Designing a minibinder for a Chloroflexota aspartate kinase

The starting design is an 80-residue minibinder that lays two helices against aspartate kinase from a Chloroflexota bacterium. All structures and outcomes here are computed, and none rests on a binding measurement.

Target sequence: MEIRQRVREITVESGWALMKLEGVPDKPGIAAQVFGAVAKAGISVELILQNAGVNKVTDISFTVRQADAAATRRILESLKAAVGARKADSLERLYKVQVVGTGILNDPAYVGQMFKALGEAKVNILAIGTSEVRITCLVREADQSRAKSALNDAFQVGVAG

Starting binder: GKEELKREIKELFRRLLSAIMQNALSMSSDDFQFAAAIFEIIDDASEKADRYSPEAEREIRRLLREAREKFREFLERLAQ

Predicted starting complex, target first:
Amino acid sequence: MEIRQRVREITVESGWALMKLEGVPDKPGIAAQVFGAVAKAGISVELILQNAGVNKVTDISFTVRQADAAATRRILESLKAAVGARKADSLERLYKVQVVGTGILNDPAYVGQMFKALGEAKVNILAIGTSEVRITCLVREADQSRAKSALNDAFQVGVAG
Amino acid sequence: GKEELKREIKELFRRLLSAIMQNALSMSSDDFQFAAAIFEIIDDASEKADRYSPEAEREIRRLLREAREKFREFLERLAQ
């Protein structure tokens, strides 16, 4: 019998923003230019996502602390023309909801149960990030309590302990 | 054999998770539940591969075909 990993906690953390640069030409140097400028300003980024768009363009998304959102937005606006992006945008005052547990990313049952629970609770997930010990969902304030409750119920956090 | 099947299962799991991470903003709750059902098939295949036998191999390959087909359907839903 394989040793199963278990969820140790569900956490919710306020103070996040999702930054987006839309319609960027799908070229390898663009991401380096964007993240280089953000890093030079001393801004920490997380949950970096780049999707394949239509007609050889892509969107670049990442999270920053809410306190850095305005500065990041100004950097993206100043870069927009230089990198050929269509639009700079942001979603602010967001929450990270995290499922924490060793080996959780390697077990399809836990990932499936997480998405099933959030879907049944009608939580609008804006972004997802993973590491070896946690899965992070980015949600709006209106969804954060419902997301935490649904995940606590699904994984019975605090009972298995 | 067993190791090949385990690698295929893990690859499919990671591909599905990556697709969800890339498309979360545009996914509805129904899309997440569709994906959850695919994870259940992958989990079934994974458990059978952990208990591998020659008899189990055909069932594992059937589950993988089913999961891949549903994953294709999932990607088609997201493209619309």
């Amino acid at each position: 019998m394989e040793i199963r990993q278990r969820v140790r906690e569900i956490t919710v953390e306020s103070g996040w923003a999702l930054m987006k640069l839309e319609g960027v030409p799908d070229k390898p140097g663009i991401a380096a230019q964007v993240f280089g400028a953000v890093a030079k300003a001393g801004i920490s980024v997380e949950l970096i996502l780049q999707n394949a768009g239509v007609n050889k363009v892509t969107d670049i998304s990442f999270t920053v602390r809410q306190a850095d959102a305005a500065a990041t937005r100004r950097i993206l606006e100043s870069l927009k023309a230089a990198v050929g992006a269509r639009k700079a945008d942001s979603l602010e005052r967001l929450y990270k909801v995290q499922v924490v547990g060793t080996g959780i990313l390697n077990d399809p049952a836990y990932v499936g149960q997480m998405f099933k629970a959030l879907g049944e609770a009608k939580v609008n997930i804006l972004a997802i990030g993973t590491s070896e010990v946690r899965i992070t969902c980015l949600v709006r304030e209106a969804d954060q309590s419902r997301a935490k409750s649904a995940l606590n119920d699904a994984f019975q956090v605090g009972v298995a302990g | 054999g067993k190791e090949e099947l385990k690698r295929e299962i893990k690859e499919l799991f990671r591909r599905l998770l990556s697709a969800i991470m890339q498309n979360a903003l545009s996914m509805s709750s129904d899309d997440f539940q569709f994906a959850a059902a695919i994870f259940e098939i992958i989990d079934d295949a994974s458990e059978k591969a952990d208990r591998y036998s020659p008899e189990a191999e055909r069932e594992i390959r059937r589950l993988l075909r089913e999961a891949r087909e549903k994953f294709r359907e999932f990607l088609e839903r997201l493209a619309q």

On the binder's first helix, Phe13 lies against the target segment around Pro108, Ile20 touches target Phe115, and Met21, Ala24 and Leu25 meet the strand running from target Leu126 to Thr130. The second binder helix follows the target helix from Pro108 to Gly119, presenting Phe32, Gln33, Ala36, Phe39, Ile42 and Asp43. Each round makes one mutation in the binder and compares it with the current lead, initially this design.

Round 1. With Ile20 mutated to Val, the predicted interface is about as good as that of the current lead. Both side chains rest against target Phe115, so the extra carbon of isoleucine seems dispensable. The lead is unchanged.

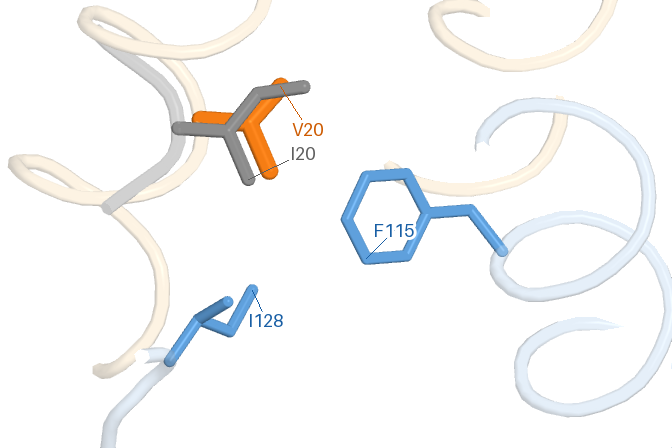
Ile20 to Val beside target Phe115 and Ile128, with the old side chain gray, the new one orange and target residues blue. Here and below, any dashes link polar atoms that lie close in one sampled model; the discussion ignores those that don't recur across predictions.

Round 2. Introduced into the binder, Phe39 to Arg severely compromises predicted affinity. The phenyl ring covers target Val111, Gly112 and Phe115, whereas the arginine variant finds no reliable binding position. This nonpolar patch probably cannot repay the cost of stripping water from a charge. Phe39 stays.

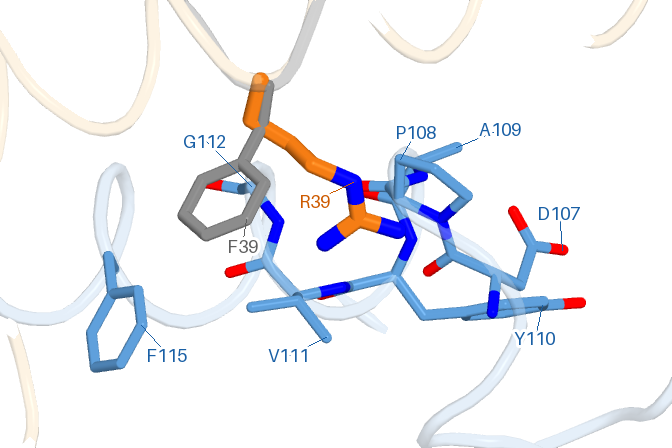
Phe39 to Arg, laid onto the earlier design's pose, near target Val111, Gly112 and Phe115.

Round 3. For Met21 to Lys, predicted binding improves. Lysine keeps methionine's contacts with target Ile128 and Thr130 and adds a hydrogen bond to Thr130, while binder Ser29 comes to touch target Lys122. A flexible carbon chain with a polar tip appears to suit this meeting of a greasy side chain and a hydroxyl-bearing one. The variant becomes the current lead.

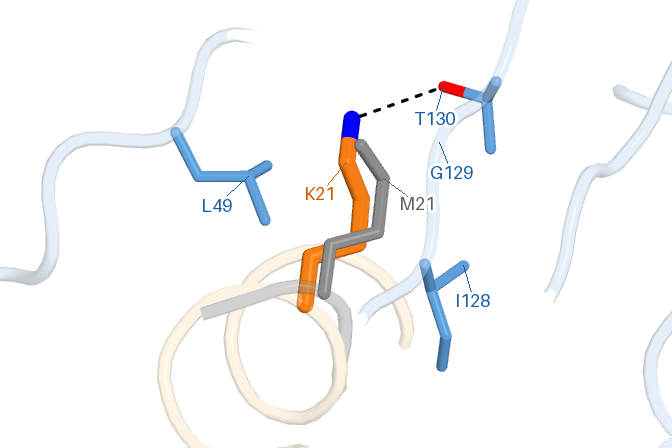
Met21 to Lys beside target Ile128 and Thr130.

Round 4. With Asp43 changed to Leu, the binder is predicted to hold the target less firmly. Leucine still touches target Ala109 and removes a negative charge from near target Asp107, which might seem helpful. Elsewhere, binder Leu25 gains target Leu18, but binder Ala24 loses target Ile128. These contacts do not clearly explain the decline, and Asp43 is retained.

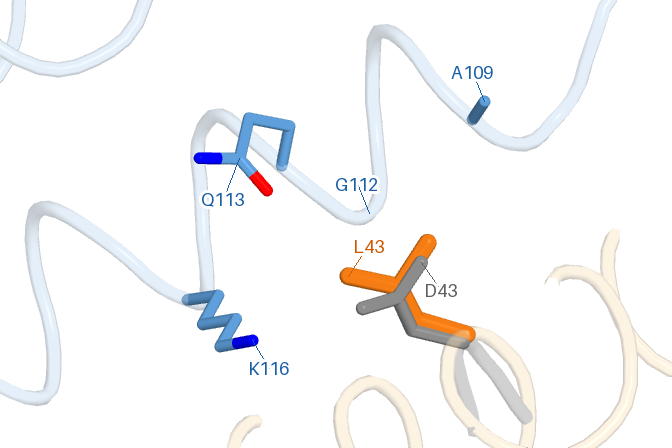
Asp43 to Leu near target Ala109, Gly112 and Lys116, with the old binder laid onto the new pose.

Round 5. With Ile20 to Val in place, now alongside Lys21, the binder is expected to roughly match the current lead. Valine again reaches target Phe115, and binder Ser29 leaves target Lys122 at no evident cost. The mutation is not carried forward.

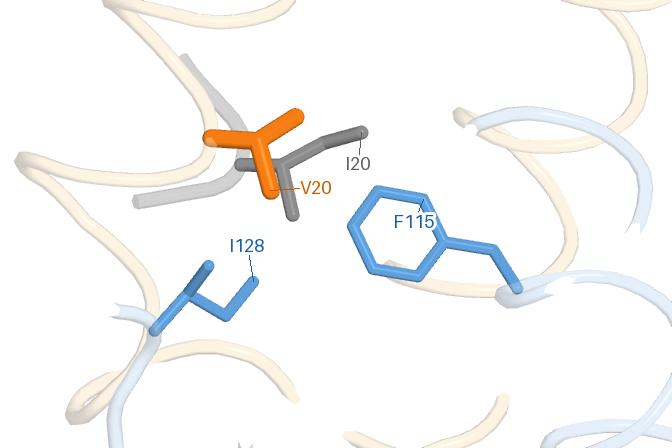
Ile20 to Val beside target Phe115 and Ile128.

Round 6. When introduced into this binder, Lys21 to Tyr greatly impairs modelled binding. Lysine lies along target Ile128 and hydrogen-bonds to Thr130, but tyrosine yields no trustworthy complex. Although it too can donate a hydrogen bond, its rigid ring may not fit where methionine and lysine do. Lys21 remains.

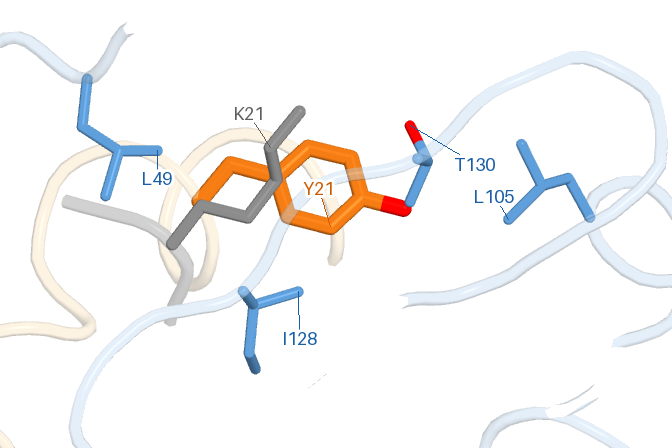
Lys21 to Tyr near target Leu49, Ile128 and Thr130.

Round 7. For Ile42 to Leu, the computed interface is about equal to that of the current lead. Either isomer leans on target Pro108, suggesting that this nonpolar contact is indifferent to where the side chain branches. The lead keeps Ile42.

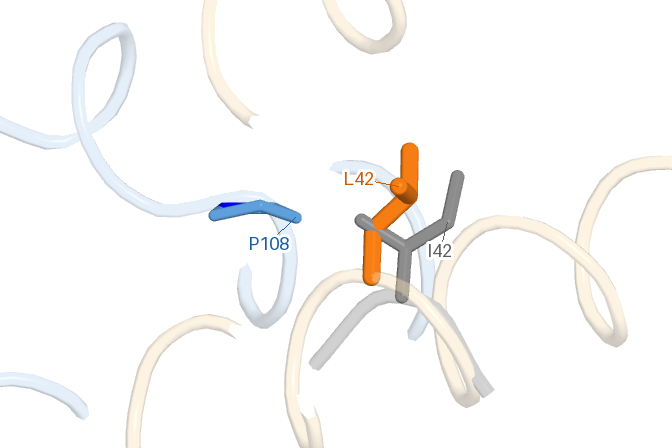
Ile42 to Leu beside target Pro108.

Round 8. Phe13 to Tyr gives an improved predicted affinity. The ring remains against target Leu105, Pro108 and Val111, giving up Asn106 and Asp107, and the tyrosine forms a hydrogen bond to the backbone of Leu105. The contact between binder Ser29 and target Lys122 also lapses. The added hydroxyl probably accounts for the gain by anchoring a ring that already fits. This variant becomes the current lead.

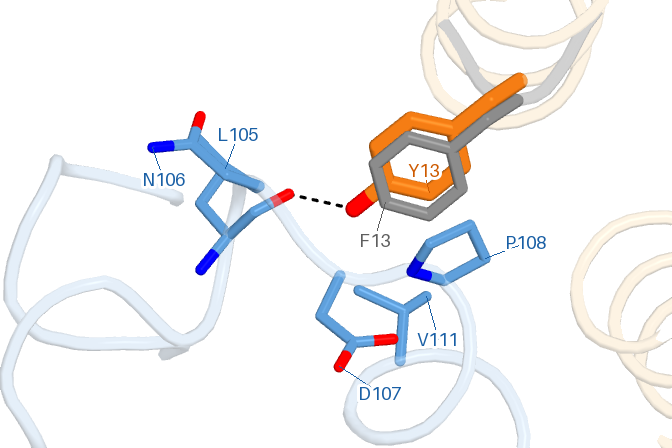
Phe13 to Tyr beside target Leu105, Pro108 and Val111.

Round 9. For Leu25 to Ala, predicted binding persists essentially unchanged. In the lead, leucine reaches target Leu18, Lys20 and Leu126, whereas alanine only grazes Ile125 and Leu126. Binder Ser29 meanwhile meets target Gly119. The leucine's contacts apparently contribute little, but with nothing gained overall, Leu25 stays.

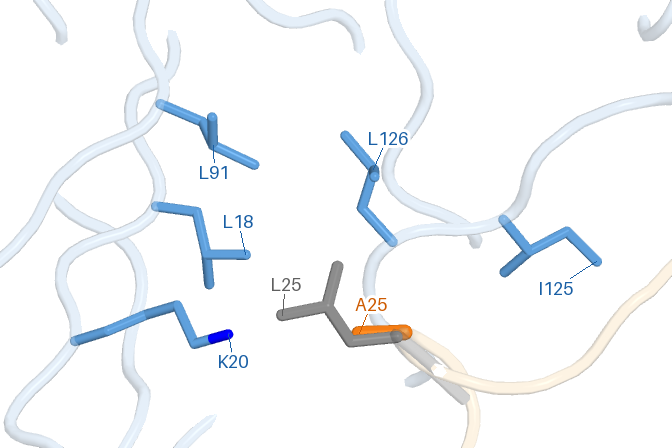
Leu25 to Ala near target Leu18, Lys20, Ile125 and Leu126.

Round 10. With Lys21 changed to Phe, the binder is predicted to hold the target far less firmly. The ring touches target Ile128 and Thr130 but cannot make lysine's hydrogen bond, and binder Leu25 loses target Lys20. Methionine also lacked that bond, and tyrosine also fared badly, so aromatic bulk is probably part of the problem. The mutation is dropped.

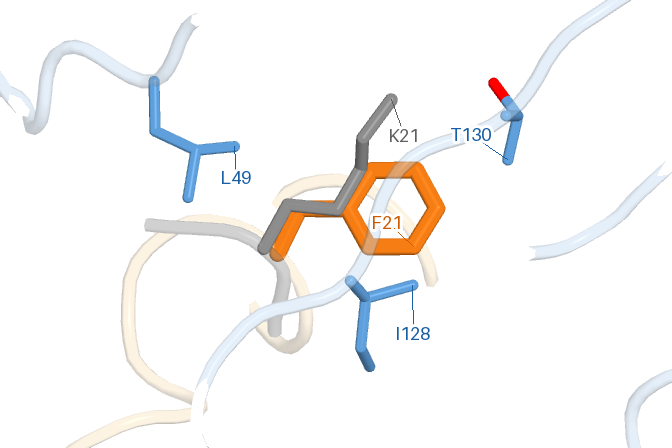
Lys21 to Phe near target Leu49, Ile128 and Thr130.

Round 11. With Leu17 to Asp in place, the binder is expected to fall far short of the current lead. This first-helix leucine only brushes target Leu105, Val111 and Thr130, yet the aspartate variant has no dependable docked arrangement. A carboxylate is probably costly in such largely nonpolar surroundings, and aspartate also favors helices less than leucine does. Leu17 is kept.

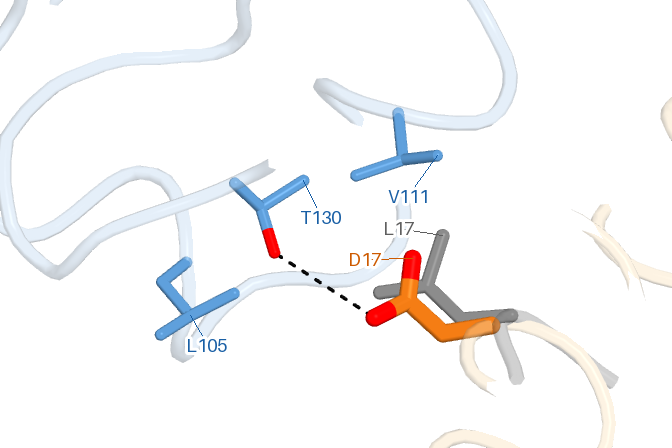
Leu17 to Asp near target Leu105, Val111 and Thr130.

Round 12. In this binder, Phe39 to Trp strongly impairs predicted binding. Tryptophan keeps target Val111, Gly112 and Phe115 and adds Pro108, while binder Leu17 reaches Phe115. However, binder Tyr13 loses its hydrogen bond and its packing against target Leu105 and Val111. The larger ring seems to gain its own contact at a neighbor's expense, and Phe39 stays.

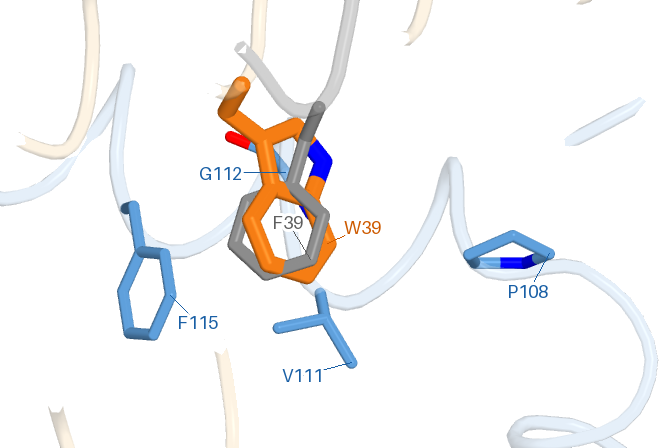
Phe39 to Trp against target Pro108, Val111, Gly112 and Phe115.

Round 13. For Tyr13 to Ile, the predicted interface is worse than that of the current lead. Isoleucine retains only target Pro108, forfeiting Leu105, Val111 and the backbone hydrogen bond. Binder Phe39 and Asp43 also come to touch Pro108, without making up the loss. The position seems to need the reach of an aromatic ring, so Tyr13 remains.

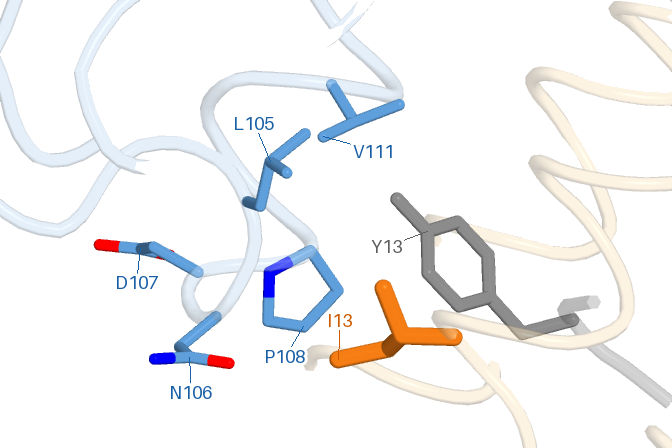
Tyr13 to Ile near target Leu105, Pro108 and Val111.

Round 14. Introduced into the binder, Gln33 to Ile greatly improves predicted affinity. In the lead, glutamine touches target Gly119 and hydrogen-bonds to its backbone. Isoleucine gives up that bond but lies against both Gly119 and Glu120, and binder Ser29 also meets Gly119. Glycine leaves the helix surface open, and covering it with a compact nonpolar group may be worth more than a hydrogen bond that water can replace. The variant becomes the current lead.

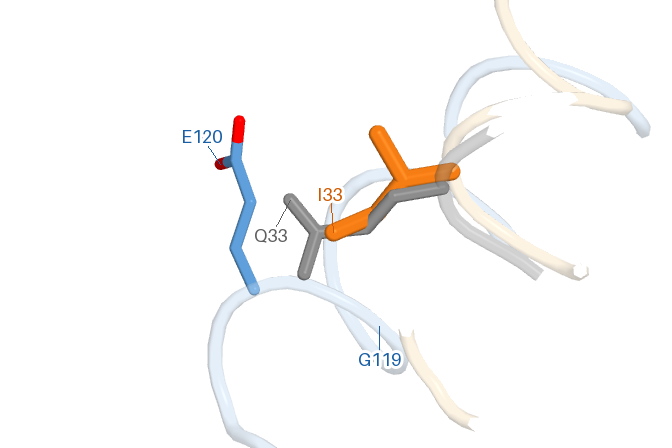
Gln33 to Ile beside target Gly119 and Glu120.

Round 15. For Phe39 to Ser, predicted binding deteriorates sharply. Serine hydrogen-bonds to the backbone of target Pro108 but no longer covers Val111, Gly112 and Phe115. New contacts from binder Tyr13 to target Asn106, and from binder Leu17 to target Leu105 and Val111, do not compensate. Taken with arginine and tryptophan, this suggests a site that selects for both nonpolar character and size. Phe39 is retained.

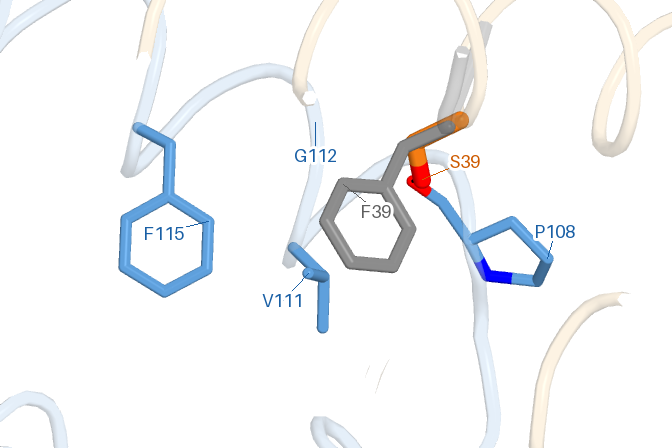
Phe39 to Ser near target Pro108, Val111, Gly112 and Phe115.

Round 16. With Ala24 changed to Tyr, the binder is predicted to hold the target much less firmly. Alanine touches only target Ile128, while tyrosine spreads over Leu126, Ala127 and Ile128. Binder Lys21 loses Ile128 and packs against Thr130 instead, and binder Leu17 gains target Leu105. The ring probably crowds a close approach between helix and strand, and Ala24 stays.

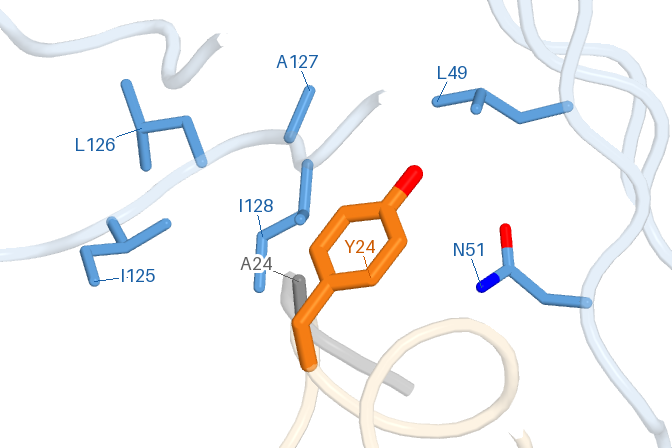
Ala24 to Tyr beside target Leu126, Ala127 and Ile128.

The best design is the lead from round 14, carrying Phe13 to Tyr, Met21 to Lys and Gln33 to Ile. It is predicted to bind far better than the starting design, and its interface is modelled with confidence.

Final binder: GKEELKREIKELYRRLLSAIKQNALSMSSDDFIFAAAIFEIIDDASEKADRYSPEAEREIRRLLREAREKFREFLERLAQ

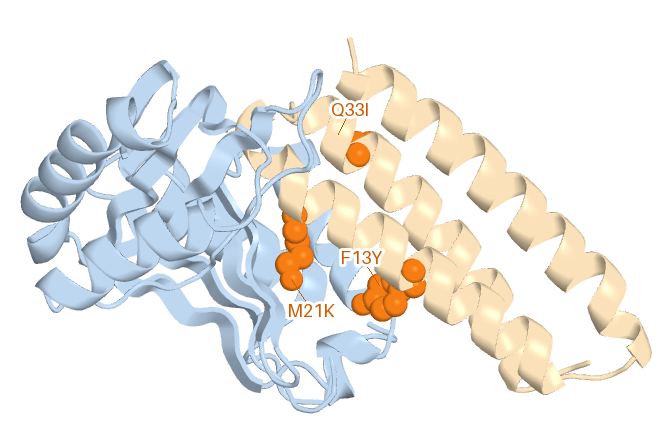
The final complex, with the target pale blue, the binder pale orange and the side chains that differ from the start as orange spheres.

For this target, the predictions favor a nonpolar center with hydrogen bonds placed beside it. Binder Phe39 covers target Val111, Gly112 and Phe115, and binder Leu17, Ile20, Phe32 and Ala36 also gather around Phe115. Position 13 does best with tyrosine, bonded to the backbone of target Leu105. Position 21 favors a slender lysine that spans target Ile128 and Thr130, and position 33 favors isoleucine over target Gly119. The final model also has a salt bridge from binder Glu40 to target Lys116 and a hydrogen bond from the backbone of binder Gln22 to target Asn51, neither tested by mutation.

The binder tolerates valine at 20, alanine at 25 and leucine at 42. The predictions argue against aspartate at 17, aromatic rings at 21, tyrosine in place of the small alanine at 24, isoleucine at 13, and a charged, much smaller or larger residue at 39. They also favor keeping Asp43 over leucine, despite the like charge on nearby target Asp107.